The target is ATP synthase subunit delta from Anaeromyxobacter dehalogenans.

Target sequence: MLMGSIARRYARALFSLAVEQGRVEPWNDALQVLKNAVEGSPDLRDVLSNPVYSKEQRRAIVEKLASALKLEREPANLLFLLGDRNRLAYLAAVVDTFRSLADQHLGRLRARVTSAVPLDASAAQAIADRLSKATNAKVLLDRAVDPSLLGGVIAQVGSLVYDGSVRTQLEDLRKTLKQ

Starting minibinder sequence: MSESSKEEKEEALERFVAAYLKNLRNGRYEDLFREFGEVLEETDDLEEFRRLYREFDRAMERLAQ

Computed backbone of the complex, before any changes:
Amino acid sequence: MLMGSIARRYARALFSLAVEQGRVEPWNDALQVLKNAVEGSPDLRDVLSNPVYSKEQRRAIVEKLASALKLEREPANLLFLLGDRNRLAYLAAVVDTFRSLADQHLGRLRARVTSAVPLDASAAQAIADRLSKATNAKVLLDRAVDPSLLGGVIAQVGSLVYDGSVRTQLEDLRKTLKQ
Amino acid sequence: MSESSKEEKEEALERFVAAYLKNLRNGRYEDLFREFGEVLEETDDLEEFRRLYREFDRAMERLAQ
């Protein structure tokens, strides 16, 4: 119960400040950069989570990270809070929850699009446009590659699944011919 | 603990964390957030939580003057 509910609490608290200050999009962007930096650096993850480091040492590293990324005060204070509470493992969950709140606030939906090979930009844009029309919202794509797909794409927006795989395309054609 | 009491506590904790994020590393408030931070999040008993939160609120008002 600990990580999910605490991460939601922290994300909602930061989000409320972002709404008050009109900073939802810039703070969301900054949090994504922060998450990527931490996930991309085993040394940074070790420093932030390893109990060998004192609170003072960890706080000094957090300060350098916040400065290097030019974090505004409140996003930087999230990082300091997580460090002070030994909850830096929660960072990804906090960032993901904040992004979900930001998307809802800004009228955006994220779609997971899985394809057998990487999509080029025009194919990705065509899928995003079609999904945006279907959902009446701005759709942003999170692209993934799964070589085990037989072909085509599978897109998921919330609970909706658009299966454009070769298998599903053949089933849809059979349904149409049986009319 | 009832769903209403859990919701009340969670809303109060969200407000506390927002105040923390706004004022952390502000020297005027730093000792206060250090004193109350862990205790408020770790307190399971609702009546004790309410008592501690009122103490936190009074301390915040005093510092704001």

Every structure here is predicted, and every effect on binding is computed from those structures rather than measured.

## E41D

Is the binder replacement E41D worth keeping? No, predicted binding declines from that of the starting design.

In the binder's second helix, E41 forms salt bridges with the target's R9, R85 and R87, and both touches and hydrogen-bonds to target Y10. Aspartate has the same charge but is one carbon shorter. It keeps the bridges and rests against R85, but loses Y10, while binder L21 loses contact with target L81. Reach seems to matter here as well as charge. The starting design remains the current lead.

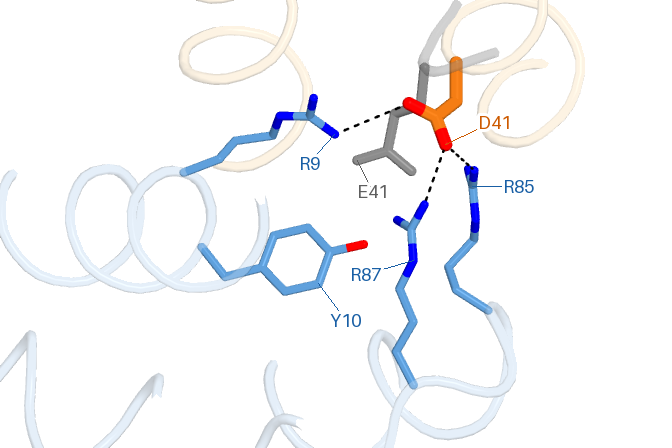
E41D beside target R9, Y10, R85 and R87, with the old side chain in gray, the new one in orange and target residues in blue. Each close-up shows one of several predicted models, with close polar atoms joined by dashes; the text goes by what most predictions agree on, which may be fewer bonds.

## L13A

Is L13A worth pursuing? No, this candidate is predicted to bind worse.

L13, in the binder's first helix, lies against target R9, and alanine still touches it. Binder E41 gains a backbone hydrogen bond to R9, but binder K9 now sits near that arginine too. The like charges, or the smaller nonpolar surface of alanine, may account for the decline.

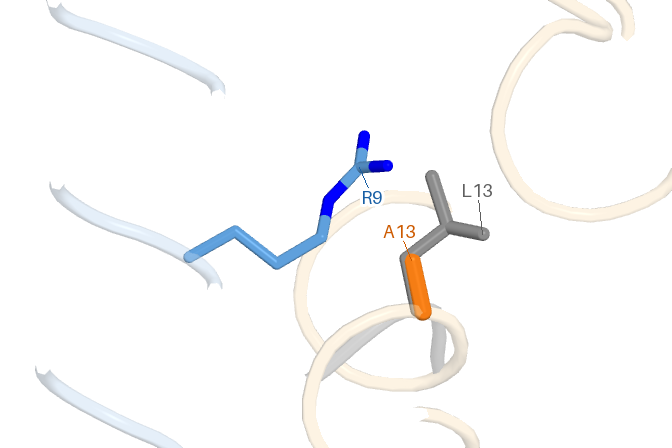
L13A next to target R9.

## F33A

True or false: F33A binds less tightly than the current lead? True, and by a wide margin in the prediction.

Neither phenylalanine nor alanine at this second-helix position makes lasting contact with the target, so the contacts don't explain the loss. One possibility is that the aromatic ring supports the binder's own fold.

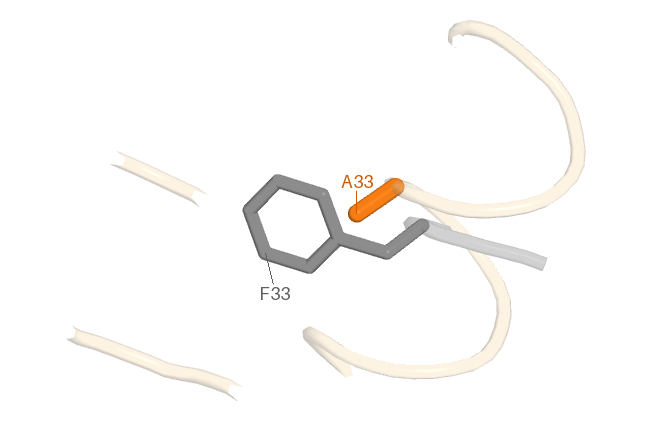
F33A, with no target residue near enough to draw.

## K22L

Is K22L predicted to improve on the current lead? No, the two are roughly equal.

K22, late in the binder's first helix, touches target L17. Leucine keeps that contact, adds one with target E74 and makes a backbone hydrogen bond to target R73. Binder L24 also reaches target L81. The extra contacts bring no clear advantage, and lysine stays.

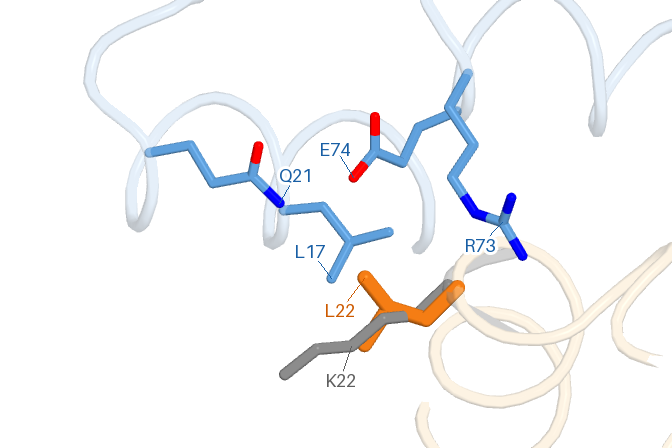
K22L among target L17, Q21, R73 and E74.

## E14R

Does the binder attach better after E14R? No, it is expected to attach far less well.

E14, in the binder's first helix, lies against target R9 and R12 and forms a salt bridge with R12. With arginine here, the binder cannot be placed reliably on the target. The likely cause is charge reversal, which turns attraction into repulsion.

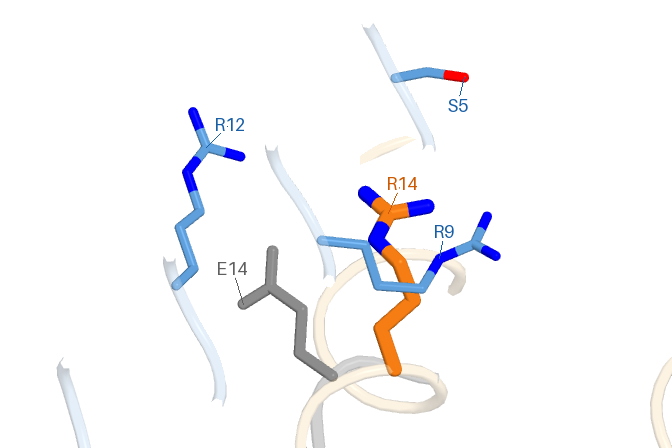
E14R laid onto the earlier design's pose, near target S5, R9 and R12.

## R25G

Is R25G tolerated without loss of affinity? Yes, and predicted affinity even improves.

R25, in the loop after the binder's first helix, leans on target F80. Glycine has no persistent target contact, and binder L21 loses touch with target A13, so the contacts don't explain the gain. Glycine may let the loop turn more easily, or it may help to remove a positive charge near this arginine-rich surface. The R25G candidate becomes the current lead.

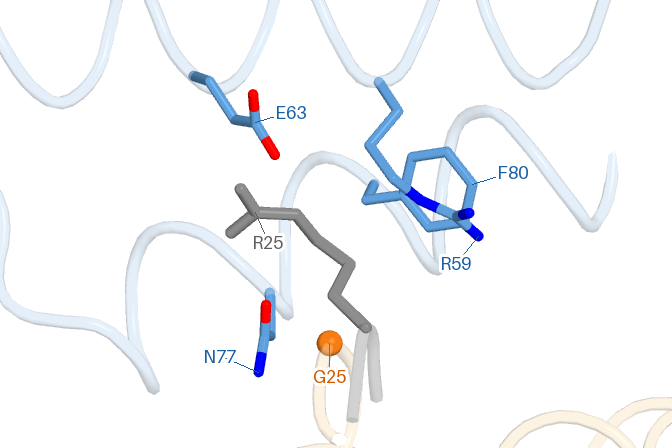
R25G with target R59, E63, N77 and F80.

## E41Y

Would E41Y be worth adopting? No, modelled binding falls below that of the current lead.

Tyrosine touches target R9 but gives up the glutamate's salt bridges to target R9, R85 and R87 and its hydrogen bond to Y10. Binder E38 turns its contact with R85 into a salt bridge, and binder L21 regains target A13. These gains apparently cannot make up for an acid placed among the arginines.

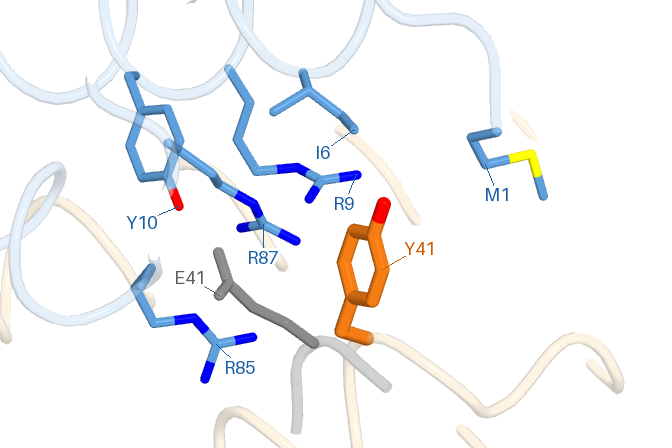
E41Y with target M1, I6, R9, Y10, R85 and R87.

## E41K

Does E41K merit a follow-up? No, its computed binding is worse.

Lysine loses the same salt bridges and hydrogen bond, and puts a positive charge close to target R85. Binder L21 also parts from target L81, and binder E38 from R85. Taken with aspartate and tyrosine, this suggests that the site prefers both the charge and the length of glutamate.

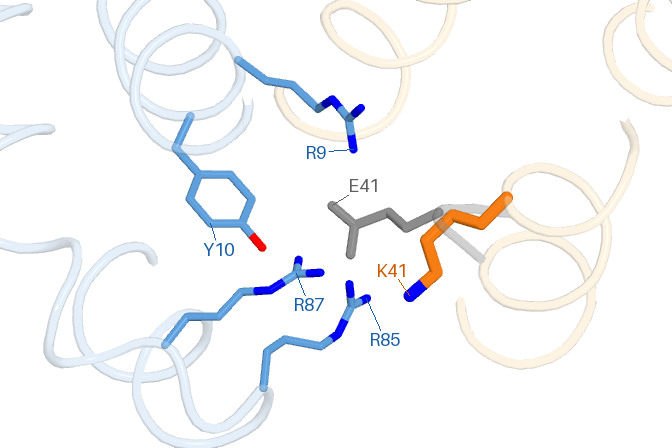
E41K beside target R9, Y10, R85 and R87.

## A18W

True or false: A18W has a looser hold on the target than the current lead? True, it is predicted to bind less tightly.

A18, in the binder's first helix, nestles against target A13 and L17. Tryptophan keeps only L17. Binder E14 picks up A13, but target R9 loses its contact with binder V17 and its salt bridge with binder E41. The backbone hydrogen bond between binder L24 and target N77 goes too. The large ring probably disturbs a close fit.

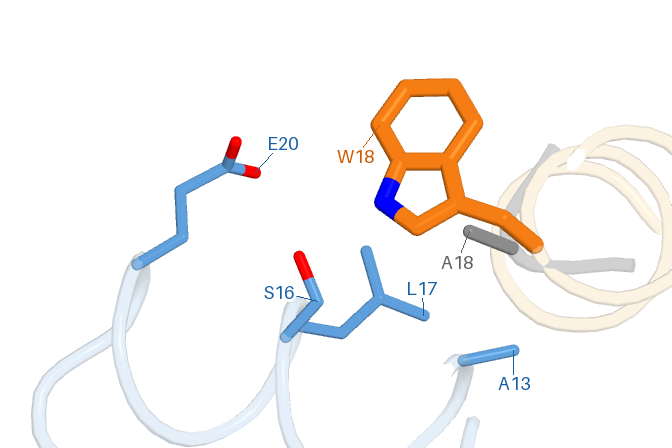
A18W near target A13, S16, L17 and E20.

## L46P

Does L46P improve on the current lead? No, the predictions are about level.

Position 46 is in the binder's third helix, where neither residue consistently meets the target. Elsewhere, binder L21, E38 and E41 lose their respective links to target L81, R85 and Y10, at no evident cost. Proline often disrupts helices, but may be tolerated this close to the start of one. The replacement is not carried forward.

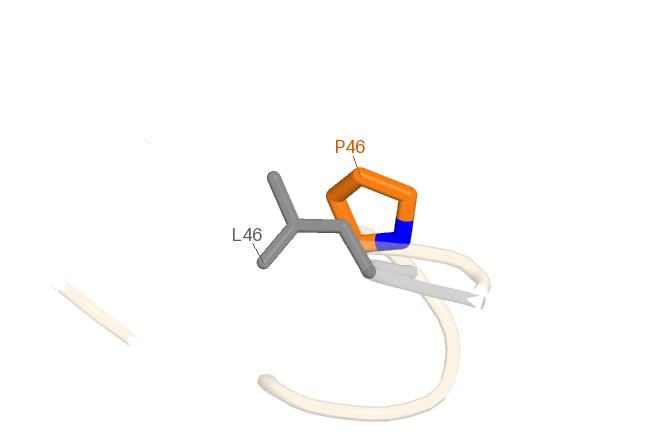
L46P, with no target residue close enough to show.

## L21R

After L21R, does the binder hold on better than before? No, its predicted attachment is much weaker.

L21, in the binder's first helix, sits against target L14, N77, L78 and L81, with a backbone hydrogen bond to N77. The arginine candidate yields no trustworthy bound arrangement. A leucine-lined patch offers little to offset burying a charge, which probably explains the loss.

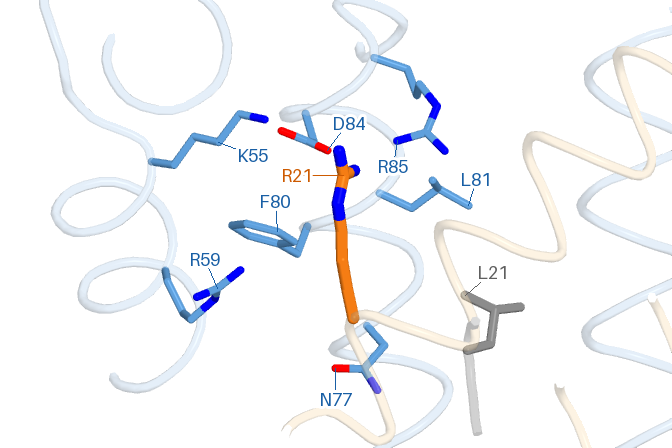
L21R laid onto the earlier design's pose, with target residues including N77, F80, L81 and D84.

## D57N

Can the binder take D57N without losing affinity? Yes, computed affinity is essentially unchanged.

This replacement removes a negative charge from the third helix while keeping a similar shape. Neither residue has a stable target contact, which fits the neutral result. The current lead keeps D57.

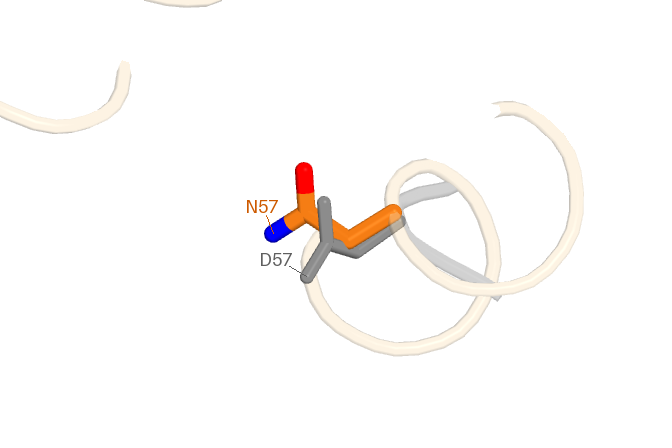
D57N, with no target residue within drawing range.

## K22R

If K22R were adopted, would it earn its place? Not especially, as predicted binding barely changes.

Arginine trades the lysine's contact with target L17 for a salt bridge to target E20. Binder L21 regains target A13, while binder E38 loses target R85 and binder E41 loses its hydrogen bond to target Y10. With lysine, leucine and arginine all faring alike, position 22 looks permissive. K22 stays.

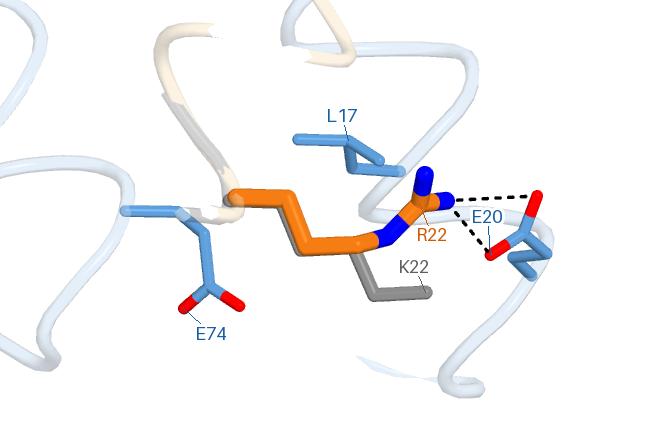
K22R beside target L17, E20 and E74.

## L24M

Is the L24M candidate worth pursuing? Yes, it is predicted to bind better.

In the binder's loop, L24 rests on target N77 and F80 and makes a backbone hydrogen bond to N77. Methionine keeps only that bond. Binder L21 regains target A13 but loses target L81, and binder E41 loses its hydrogen bond to target Y10. These contacts don't account for the gain, though a flexible, unbranched side chain may suit the loop better. L24M joins R25G in the current lead.

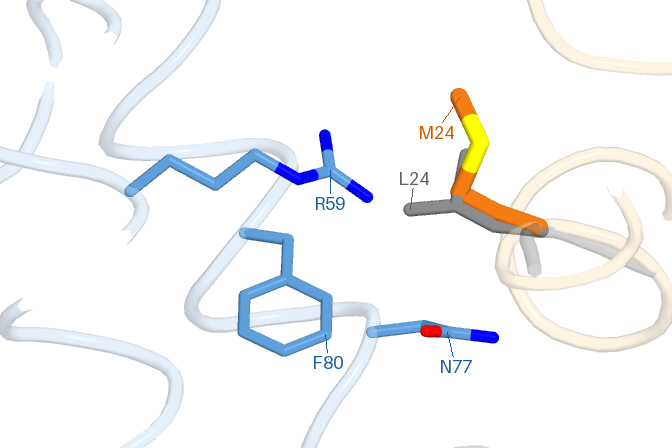
L24M with target R59, N77 and F80.

## L13A on L24M/R25G

True or false: adding L13A to this lead weakens binding? True, and the predicted loss is large.

Alanine again keeps the leucine's contact with target R9. Binder K22 gains a salt bridge to target E20, while binder E30 loses one to target R59. The side effects differ from those of the earlier L13A candidate, so the shared cause may be the missing bulk of leucine. L13 stays.

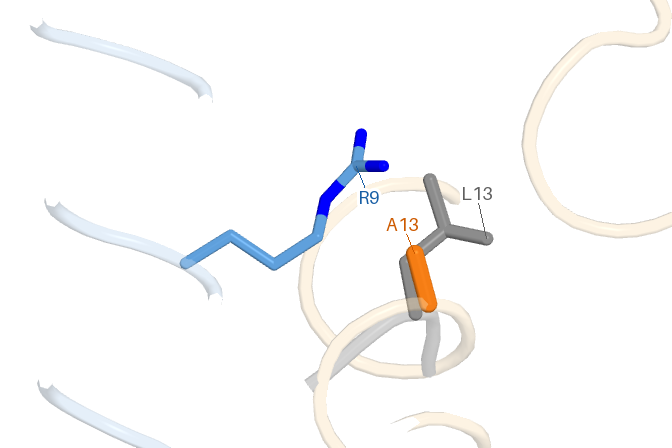
L13A beside target R9.

## What this target wants

The best design overall is L24M/R25G, which has a confidently modelled interface and is predicted to bind better than the start.

Final sequence: MSESSKEEKEEALERFVAAYLKNMGNGRYEDLFREFGEVLEETDDLEEFRRLYREFDRAMERLAQ

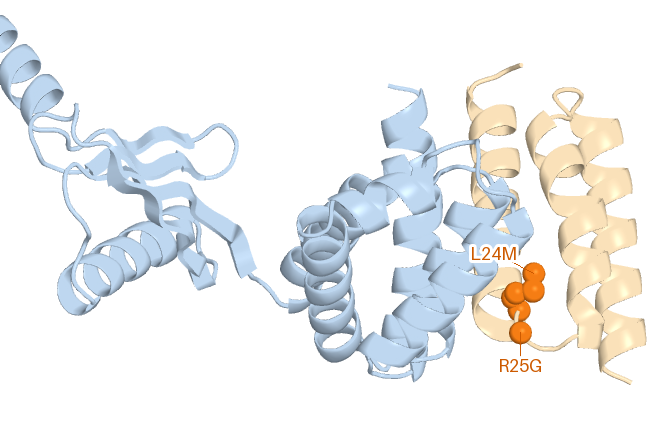
The whole final complex, with the target in pale blue, the binder in pale orange and the side chains that differ from the start as orange spheres.

The predictions favor acidic side chains facing the target's arginines. Binder E10 pairs with target R9, E14 with R12, E30 with R59, and E41 with R9, R85 and R87. At position 41, glutamate outperforms a shorter acid, an aromatic residue and a basic one.

They also favor a closely fitting nonpolar face on the first helix. Binder L21 meets target A13, L14, N77 and L78, the small A18 fits against target A13 and L17, and leucine does better than alanine at binder position 13. Binder V17 and Y20 extend this face, with Y20 hydrogen-bonding to target D84, although neither is tested by replacement.

In the binder's loop, the models prefer methionine at 24 and glycine at 25, even though both touch the target less than the residues they replace. The changes to avoid, by these predictions, are positive charge at binder positions 14, 21 or 41, a bulky ring at 18, and trimming L13 or F33 to alanine.